# A nanobody against a TlpA family disulfide reductase

The target is a TlpA family protein disulfide reductase from Sphingobacterium sp. SGL-16: MNHVRYSQILLDFWASWCGPCRKENPHVVAAYNTFKDKGFTVFGVSLDRDSQKEAWIKAIKDDGLDQWTHVSDLKFWSNEAALKYGVTGIPQNYLIDPSGKIIAKNLRGEQLHKTLEALLK

The starting nanobody is: QVQLQESGGGLVQPGGSLRLSCAASGRTSGAIEMSWFRQAPGKEREFVATARVSDGRTFYADSVQGRFTVSRDNAKNTVYLQMNSLKPEDTAVYYCAIALLTPTGIIRPYWGQGTQVTVSS

Predicted structure:
Amino acid sequence: MNHVRYSQILLDFWASWCGPCRKENPHVVAAYNTFKDKGFTVFGVSLDRDSQKEAWIKAIKDDGLDQWTHVSDLKFWSNEAALKYGVTGIPQNYLIDPSGKIIAKNLRGEQLHKTLEALLK
Amino acid sequence: QVQLQESGGGLVQPGGSLRLSCAASGRTSGAIEMSWFRQAPGKEREFVATARVSDGRTFYADSVQGRFTVSRDNAKNTVYLQMNSLKPEDTAVYYCAIALLTPTGIIRPYWGQGTQVTVSS
């Protein structure tokens, strides 16, 4: 019987209107597909505003992000999670271990893959 | 470095109108959106309105929809907020923000110092 545990979570701050975020999304999808069976998952937090809820949902589907959980309070730059984590610009992310400790941040492109490869073997 | 200067705040009676202005100076290349936020005493800063730079589309908070109009003068890097049918609940410090795409590929908001709007009979 196969046993899947989440040992690493990427907390990913983005938005549908954020061009650089959309450019990074394929890298996040590739990392998810490579490492999901080794305990990796993503948790998306969107800085979309209320008037862009449909654009946010469409972006999740268009970019292939519908494989993991997405949340937003739809408060744009006043997003409460973003404020709590000190996010002052996007894209931004945090890699979180099972204890809830942040063990890496701002992992983009190939750096995301390399970091997960080192941690999940 | 970008600097934002708000003007046009003041004291107005309920039902009255005010027009706020915000001029951006310094480094404004990479501008994505210019926005208005407000913060009432004892409350957190909240989104009011946005004008997108690329196509001029506008977005509003539900609480101001139909009463406030945001607009932008491309030539002057200036955003305006026309506030009509003002209510005591609109009393707040109004902040201008500009979202810039940085050379490192991050979209970051920069904030003005605010202008006081007081709606009182």
């Amino acid at each position: 019987m196969n046993h899947v545990r989440y040992s690493q979570i990427l907390l990913d701050f983005w938005a549908s209107w954020c061009g650089p975020c959309r450019k990074e999304n394929p890298h996040v999808v590739a990392a998810y597909n490579t490492f999901k069976d080794k305990g990796f998952t993503v948790f998306g937090v969107s800085l979309d505003r209320d008037s862009q809820k449909e654009a946010w949902i469409k972006a999740i589907k268009d970019d292939g992000l519908d494989q993991w959980t997405h949340v937003s309070d739809l408060k744009f730059w006043s997003n409460e999670a973003a404020l709590k984590y000190g996010v002052t610009g996007i894209p931004q992310n945090y890699l979180i271990d099972p204890s809830g400790k942040i063990i890496a941040k701002n992992l983009r492109g190939e750096q995301l893959h390399k970091t997960l490869e080192a941690l999940l073997k | 470095q970008v600097q934002l200067q708000e003007s046009g705040g003041g004291l107005v009676q309920p039902g009255g109108s005010l027009r706020l202005s915000c001029a951006a100076s310094g480094r404004t290349s990479g501008a994505i959106e210019m926005s208005w936020f407000r913060q009432a005493p004892g409350k957190e800063r909240e989104f009011v309105a946005t004008a997108r730079v690329s196509d001029g589309r506008t977005f509003y908070a539900d609480s101001v929809q139909g009463r406030f109009t945001v607009s932008r003068d491309n030539a002057k890097n200036t955003v305006y907020l026309q506030m009509n049918s003002l209510k005591p609940e609109d009393t707040a410090v109004y902040y201008c923000a500009i979202a810039l795409l940085t050379p490192t590929g991050i979209i970051r908001p920069y904030w003005g110092q605010g202008t006081q709007v007081t709606v009182s009979s």

Numbering runs sequentially along each chain, with no antibody scheme. The nanobody's CDR3 lies against the target's Trp17, Cys18, Pro20 and Trp77 and follows the stretch from Thr88 to Ile90. Its framework meets the target's Phe76, Trp77 and Ser78, while CDR1, CDR2 and the framework converge on the target's Arg49.

All structures and binding effects here come from computation, not measurement. Each round makes one substitution in the best design so far and is judged against that design.

## Around the target's aromatic residues

What does I107G do in CDR3? The nanobody's Ile107 rests against the target's Trp17, Cys18, Pro20 and Trp77 and forms a backbone hydrogen bond with Ile90. The variant is predicted to bind far more weakly, so isoleucine stays. No reliable pose emerges. Glycine probably leaves this hydrophobic patch uncovered and loosens the backbone that pairs with the target.

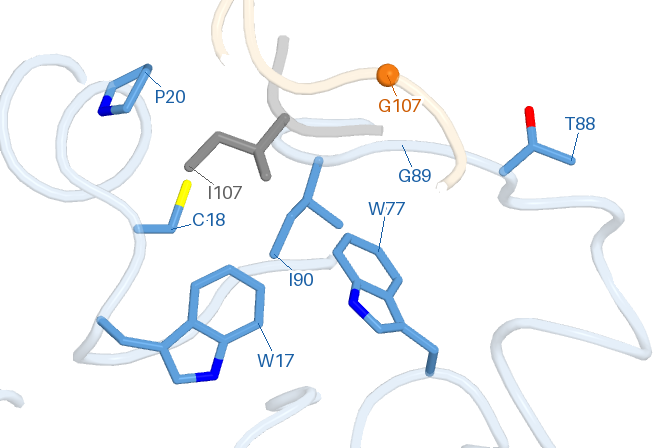
I107G laid onto the earlier pose near the target's Trp17, Cys18, Pro20, Trp77 and Ile90, with the old residue gray, the new one orange and target residues blue. These views use one predicted model apiece and draw its polar contacts as dashes; the text counts only contacts that most of the models share.

How does S35W fare? Ser35, in the nanobody's CDR1, only grazes the target's Phe76. Tryptophan makes a much poorer predicted binder and is dropped. The complex cannot be modelled with confidence, perhaps because so large a ring has no room between the two proteins.

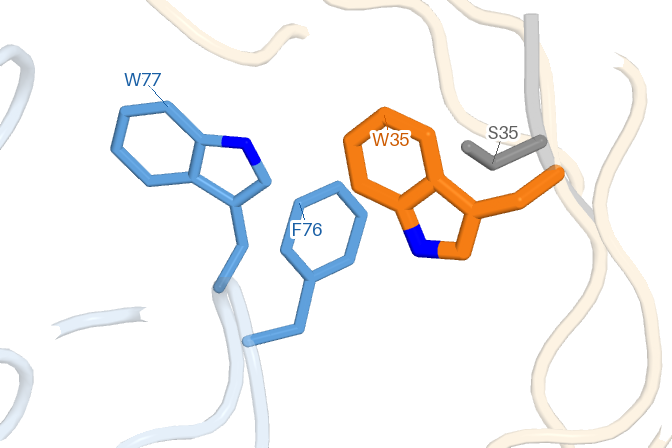
S35W beside the target's Phe76 and Trp77.

What happens with P109L, where the CDR3 proline leans on the target's Trp77? This design is predicted to bind more tightly and becomes the best design so far. Leu109 still meets Trp77 and adds a backbone hydrogen bond with the target's Thr88. Meanwhile, the nanobody's Arg108 loses its bond to the Thr88 backbone, and Ile106 loses contact with the target's Gly89. Unlike proline, leucine has a backbone NH to donate, which may combine with a well-fitting side chain to explain the gain.

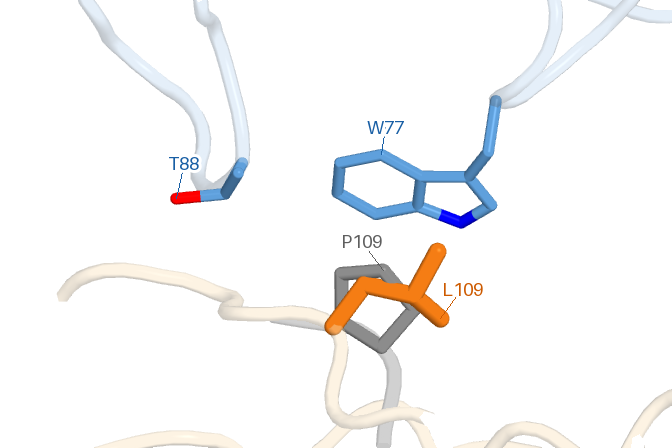
P109L with the target's Trp77 and Thr88.

## CDR1 and the target's basic residues

What follows from E33D? The nanobody's Glu33 forms a salt bridge with the target's Arg49. Predicted binding is far weaker with aspartate, and glutamate is retained. The variant has no dependable pose. The charge is unchanged but the side chain is one carbon shorter, so the salt bridge probably depends on reach.

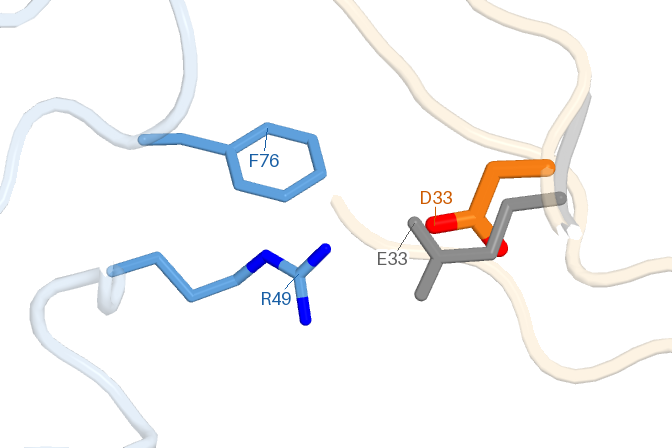
E33D near the target's Arg49 and Phe76.

And G30N, at a CDR1 position with no lasting contact with the target? The result is a better predicted binder, and Asn30 is carried forward. Asparagine makes no consistent contact either, so the contacts do not explain the improvement. An effect on the loop's shape is possible.

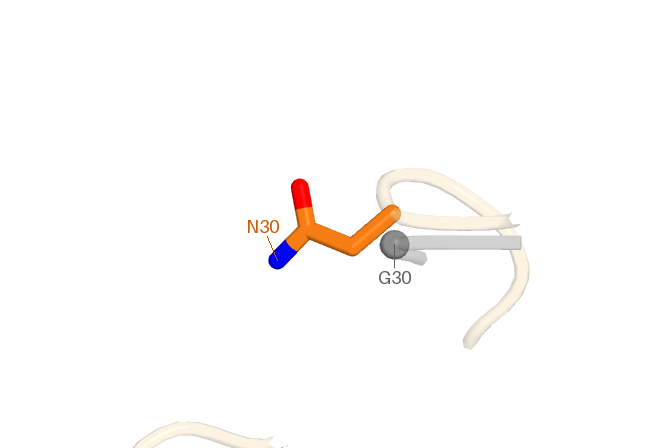
G30N, with no target residue close enough to be drawn.

What does G105E change? In CDR3, Gly105 hydrogen-bonds through its backbone to the target's Arg108. The variant is predicted to bind more tightly, and it joins Leu109 and Asn30 in the best design so far. Glu105 keeps the backbone bond, lies against the target's Pro20 and forms a salt bridge with Lys23. Nearby, the nanobody's Ile106 and Arg108 gain contact with the target's Gly89, though Ile106 leaves Pro91. Glutamate likely suits this spot because its carbon stem can cover the proline while its charged tip reaches the lysine.

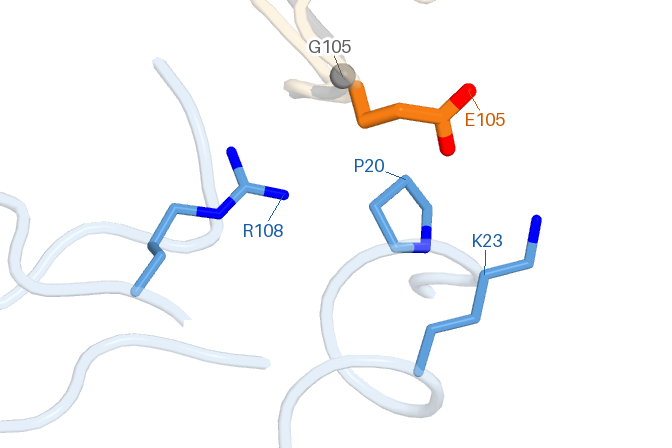
G105E with the target's Pro20, Lys23 and Arg108.

## Along the CDR3 loop

How does L109Y compare? The nanobody's Leu109 touches the target's Trp77 and pairs with the backbone of Thr88. With tyrosine, the design is predicted to bind much more weakly, so leucine remains. Tyr109 preserves both interactions, and the nanobody's Phe37 and Trp111 even gain contacts with the target's Ser78 and Trp77, respectively. These contacts do not account for the loss, though the broad ring may fit less comfortably.

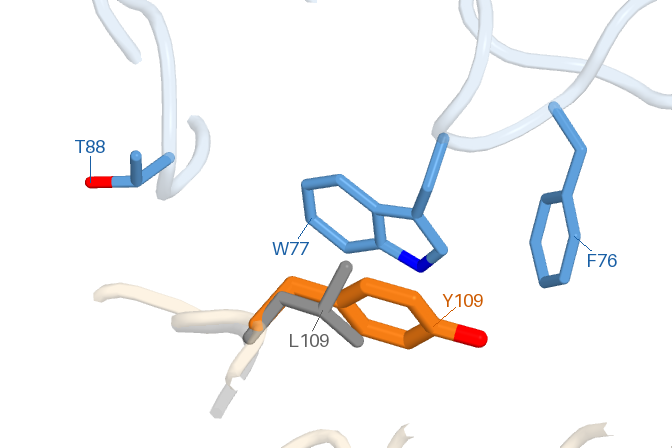
L109Y near the target's Phe76, Trp77 and Thr88.

What is the effect of T104S? The nanobody's Thr104 uses its backbone to hydrogen-bond with the target's Arg108. Predicted binding is essentially unchanged, and threonine stays. Serine makes the same bond, which suggests that threonine's extra methyl group contributes little.

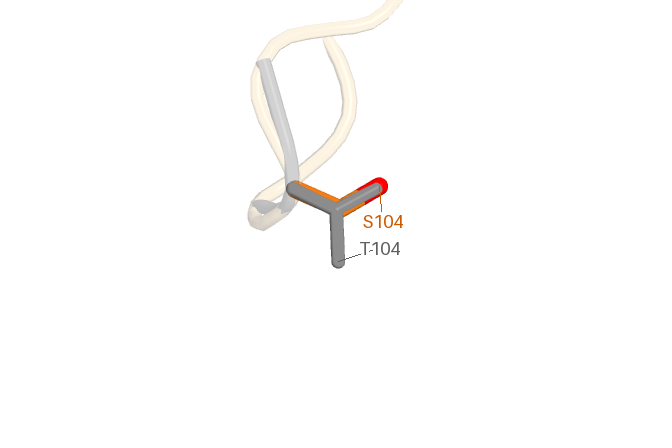
T104S, with no target residue near enough to be shown.

What about L109V, which puts a shorter side chain where leucine meets the target's Trp77 and Thr88? It gives a far poorer predicted binder and is set aside. No convincing pose is found. Valine is hydrophobic too, but it branches next to the backbone and may be unable to cover Trp77 as leucine does.

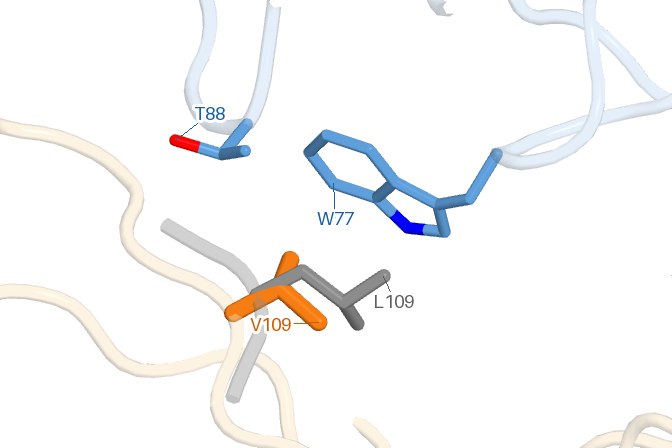
L109V laid onto the earlier pose, with the target's Trp77 and Thr88.

Where does R108S lead? At this stage the nanobody's own Arg108 hydrogen-bonds to the target's Thr88 and lies against Gly89. The variant is predicted to bind more weakly, so arginine is kept. Ser108 only brushes those residues. It can form hydrogen bonds, but it is probably too short to replace either arginine's polar tip or its long stem.

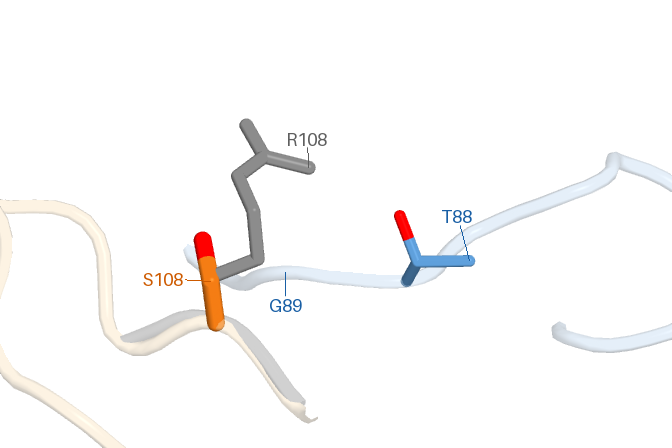
The nanobody's R108S beside the target's Thr88 and Gly89.

## Packing across the interface

How does F59L play out in CDR2? The nanobody's Phe59 sits against the target's Arg49. Leucine yields a poorer predicted binder and is not adopted. It still touches Arg49, so the difference may lie in the kind of contact: an aromatic face can interact with arginine's flat, charged group in a way that leucine cannot.

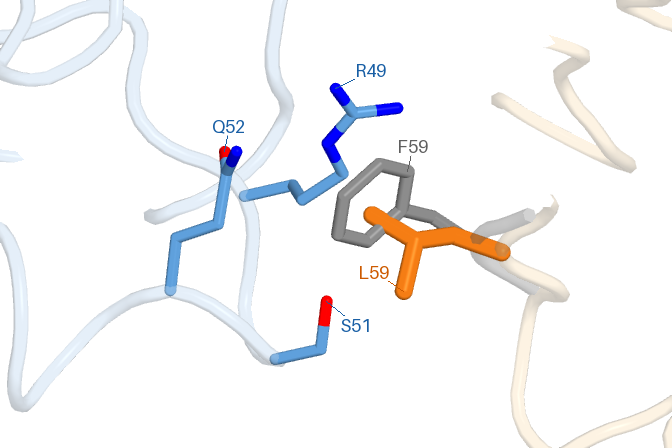
F59L near the target's Arg49, Ser51 and Gln52.

What comes of I106V? The nanobody's Ile106 lies along the target's Gly89 and Ile90. The two designs are predicted to bind about equally well, and isoleucine remains in place. Valine touches the same residues, so a branched hydrophobic side chain of either length appears sufficient.

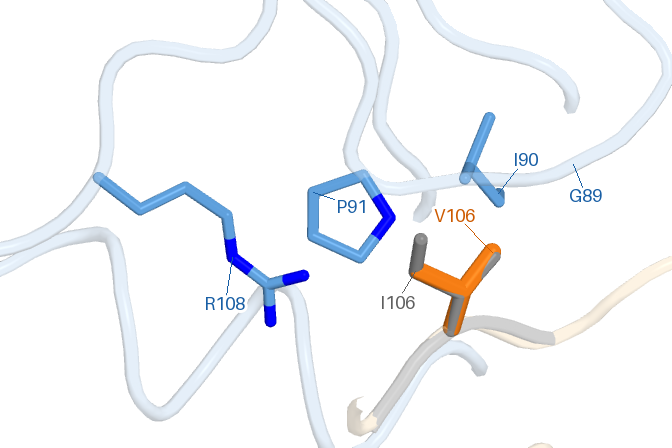
I106V with the target's Gly89, Ile90, Pro91 and Arg108.

What does S35Y do where the nanobody's serine just skims the target's Phe76? This design is predicted to bind far more weakly, and serine stays. Tyr35 does settle against the target's Phe76 and Trp77, but the framework's Phe37 loses Trp77, and Phe47 loses both Arg49 and Phe76. The new ring seems to displace existing packing. Together with the tryptophan result, this suggests there is little space at position 35.

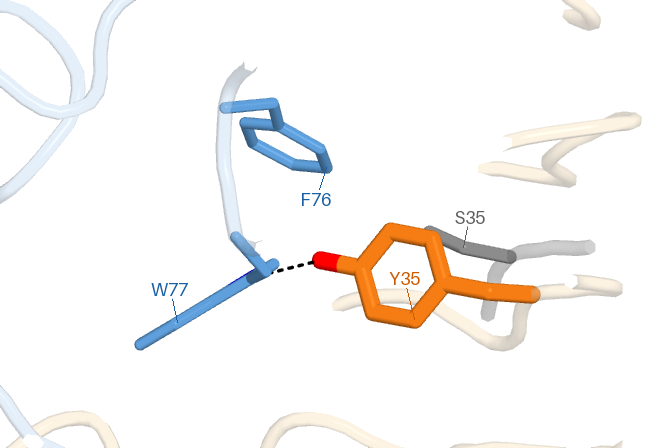
S35Y beside the target's Phe76 and Trp77.

How does L109F perform in place of the leucine that contacts the target's Trp77 and Thr88? It is a much poorer predicted binder, leaving the best design so far unchanged. Phe109 keeps the Trp77 contact and the backbone bond to Thr88. However, the nanobody's Arg45 loses its backbone hydrogen bond to the target's Ser78, and its Arg108 comes away from Gly89. As with tyrosine, the ring may be an awkward shape for this space, even with the local contacts intact.

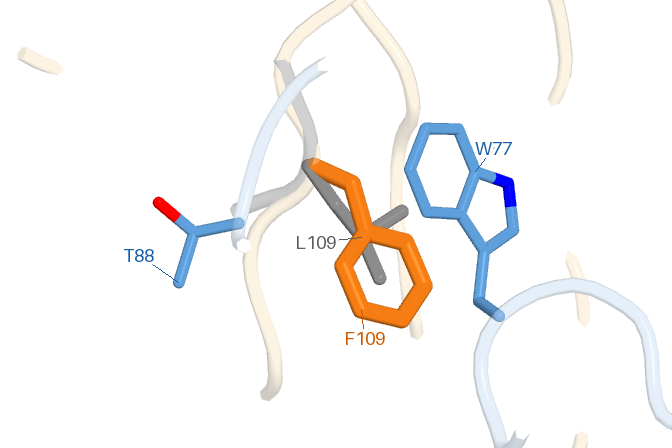
L109F with the target's Trp77 and Thr88.

And L109K, which brings a positive charge to leucine's place by the target's Trp77 and Thr88? Lysine is predicted to bind the target far more weakly in this design, and leucine is retained. The pose becomes too uncertain to interpret. A flexible, charged side chain is probably a poor substitute for a compact hydrophobic one against Trp77.

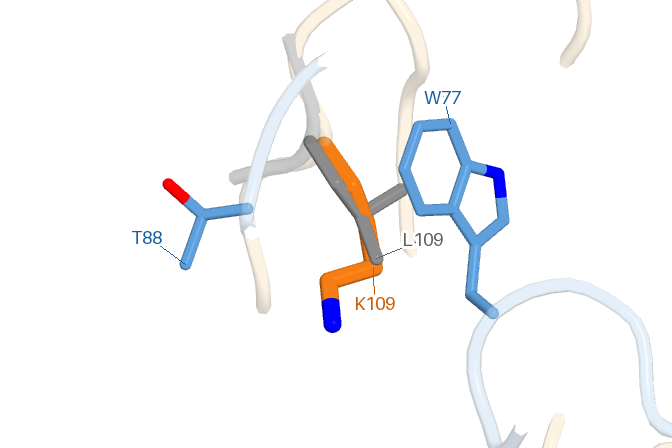
L109K near the target's Trp77 and Thr88.

## The whole interface

The best design overall combines G30N, G105E and P109L: QVQLQESGGGLVQPGGSLRLSCAASGRTSNAIEMSWFRQAPGKEREFVATARVSDGRTFYADSVQGRFTVSRDNAKNTVYLQMNSLKPEDTAVYYCAIALLTPTEIIRLYWGQGTQVTVSS

It is predicted to bind far more tightly than the starting nanobody, and its interface is modelled with confidence.

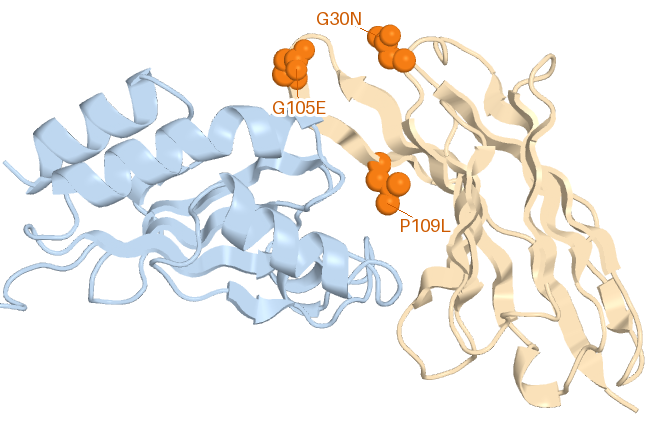
The final complex, with the target pale blue, the nanobody pale orange and the side chains that differ from the start as orange spheres.

The predictions favor a CDR3 that pairs its backbone with the target's Thr88 and Ile90 while covering the hydrophobic surface beside them. That means isoleucine at nanobody position 107, against the target's Trp17, Cys18, Pro20 and Trp77, and leucine at 109, against Trp77. Position 109 is particular: proline does less well, and valine, lysine, phenylalanine and tyrosine do far worse.

Long polar side chains are favored around this core. The nanobody's Glu33 reaches the target's Arg49, Glu105 reaches Lys23, and Arg108 reaches Thr88. An aromatic ring is preferred at 59, facing the target's Arg49, and a small residue at 35 appears to let the framework's Phe37 and Phe47 keep their packing. Asparagine at 30 helps for reasons that remain unclear, while 104 tolerates serine and 106 tolerates valine.

The predictions argue against removing the side chain at 107, shortening those at 33 or 108, and placing bulky rings at 35 or 109, even where a ring brings new contacts.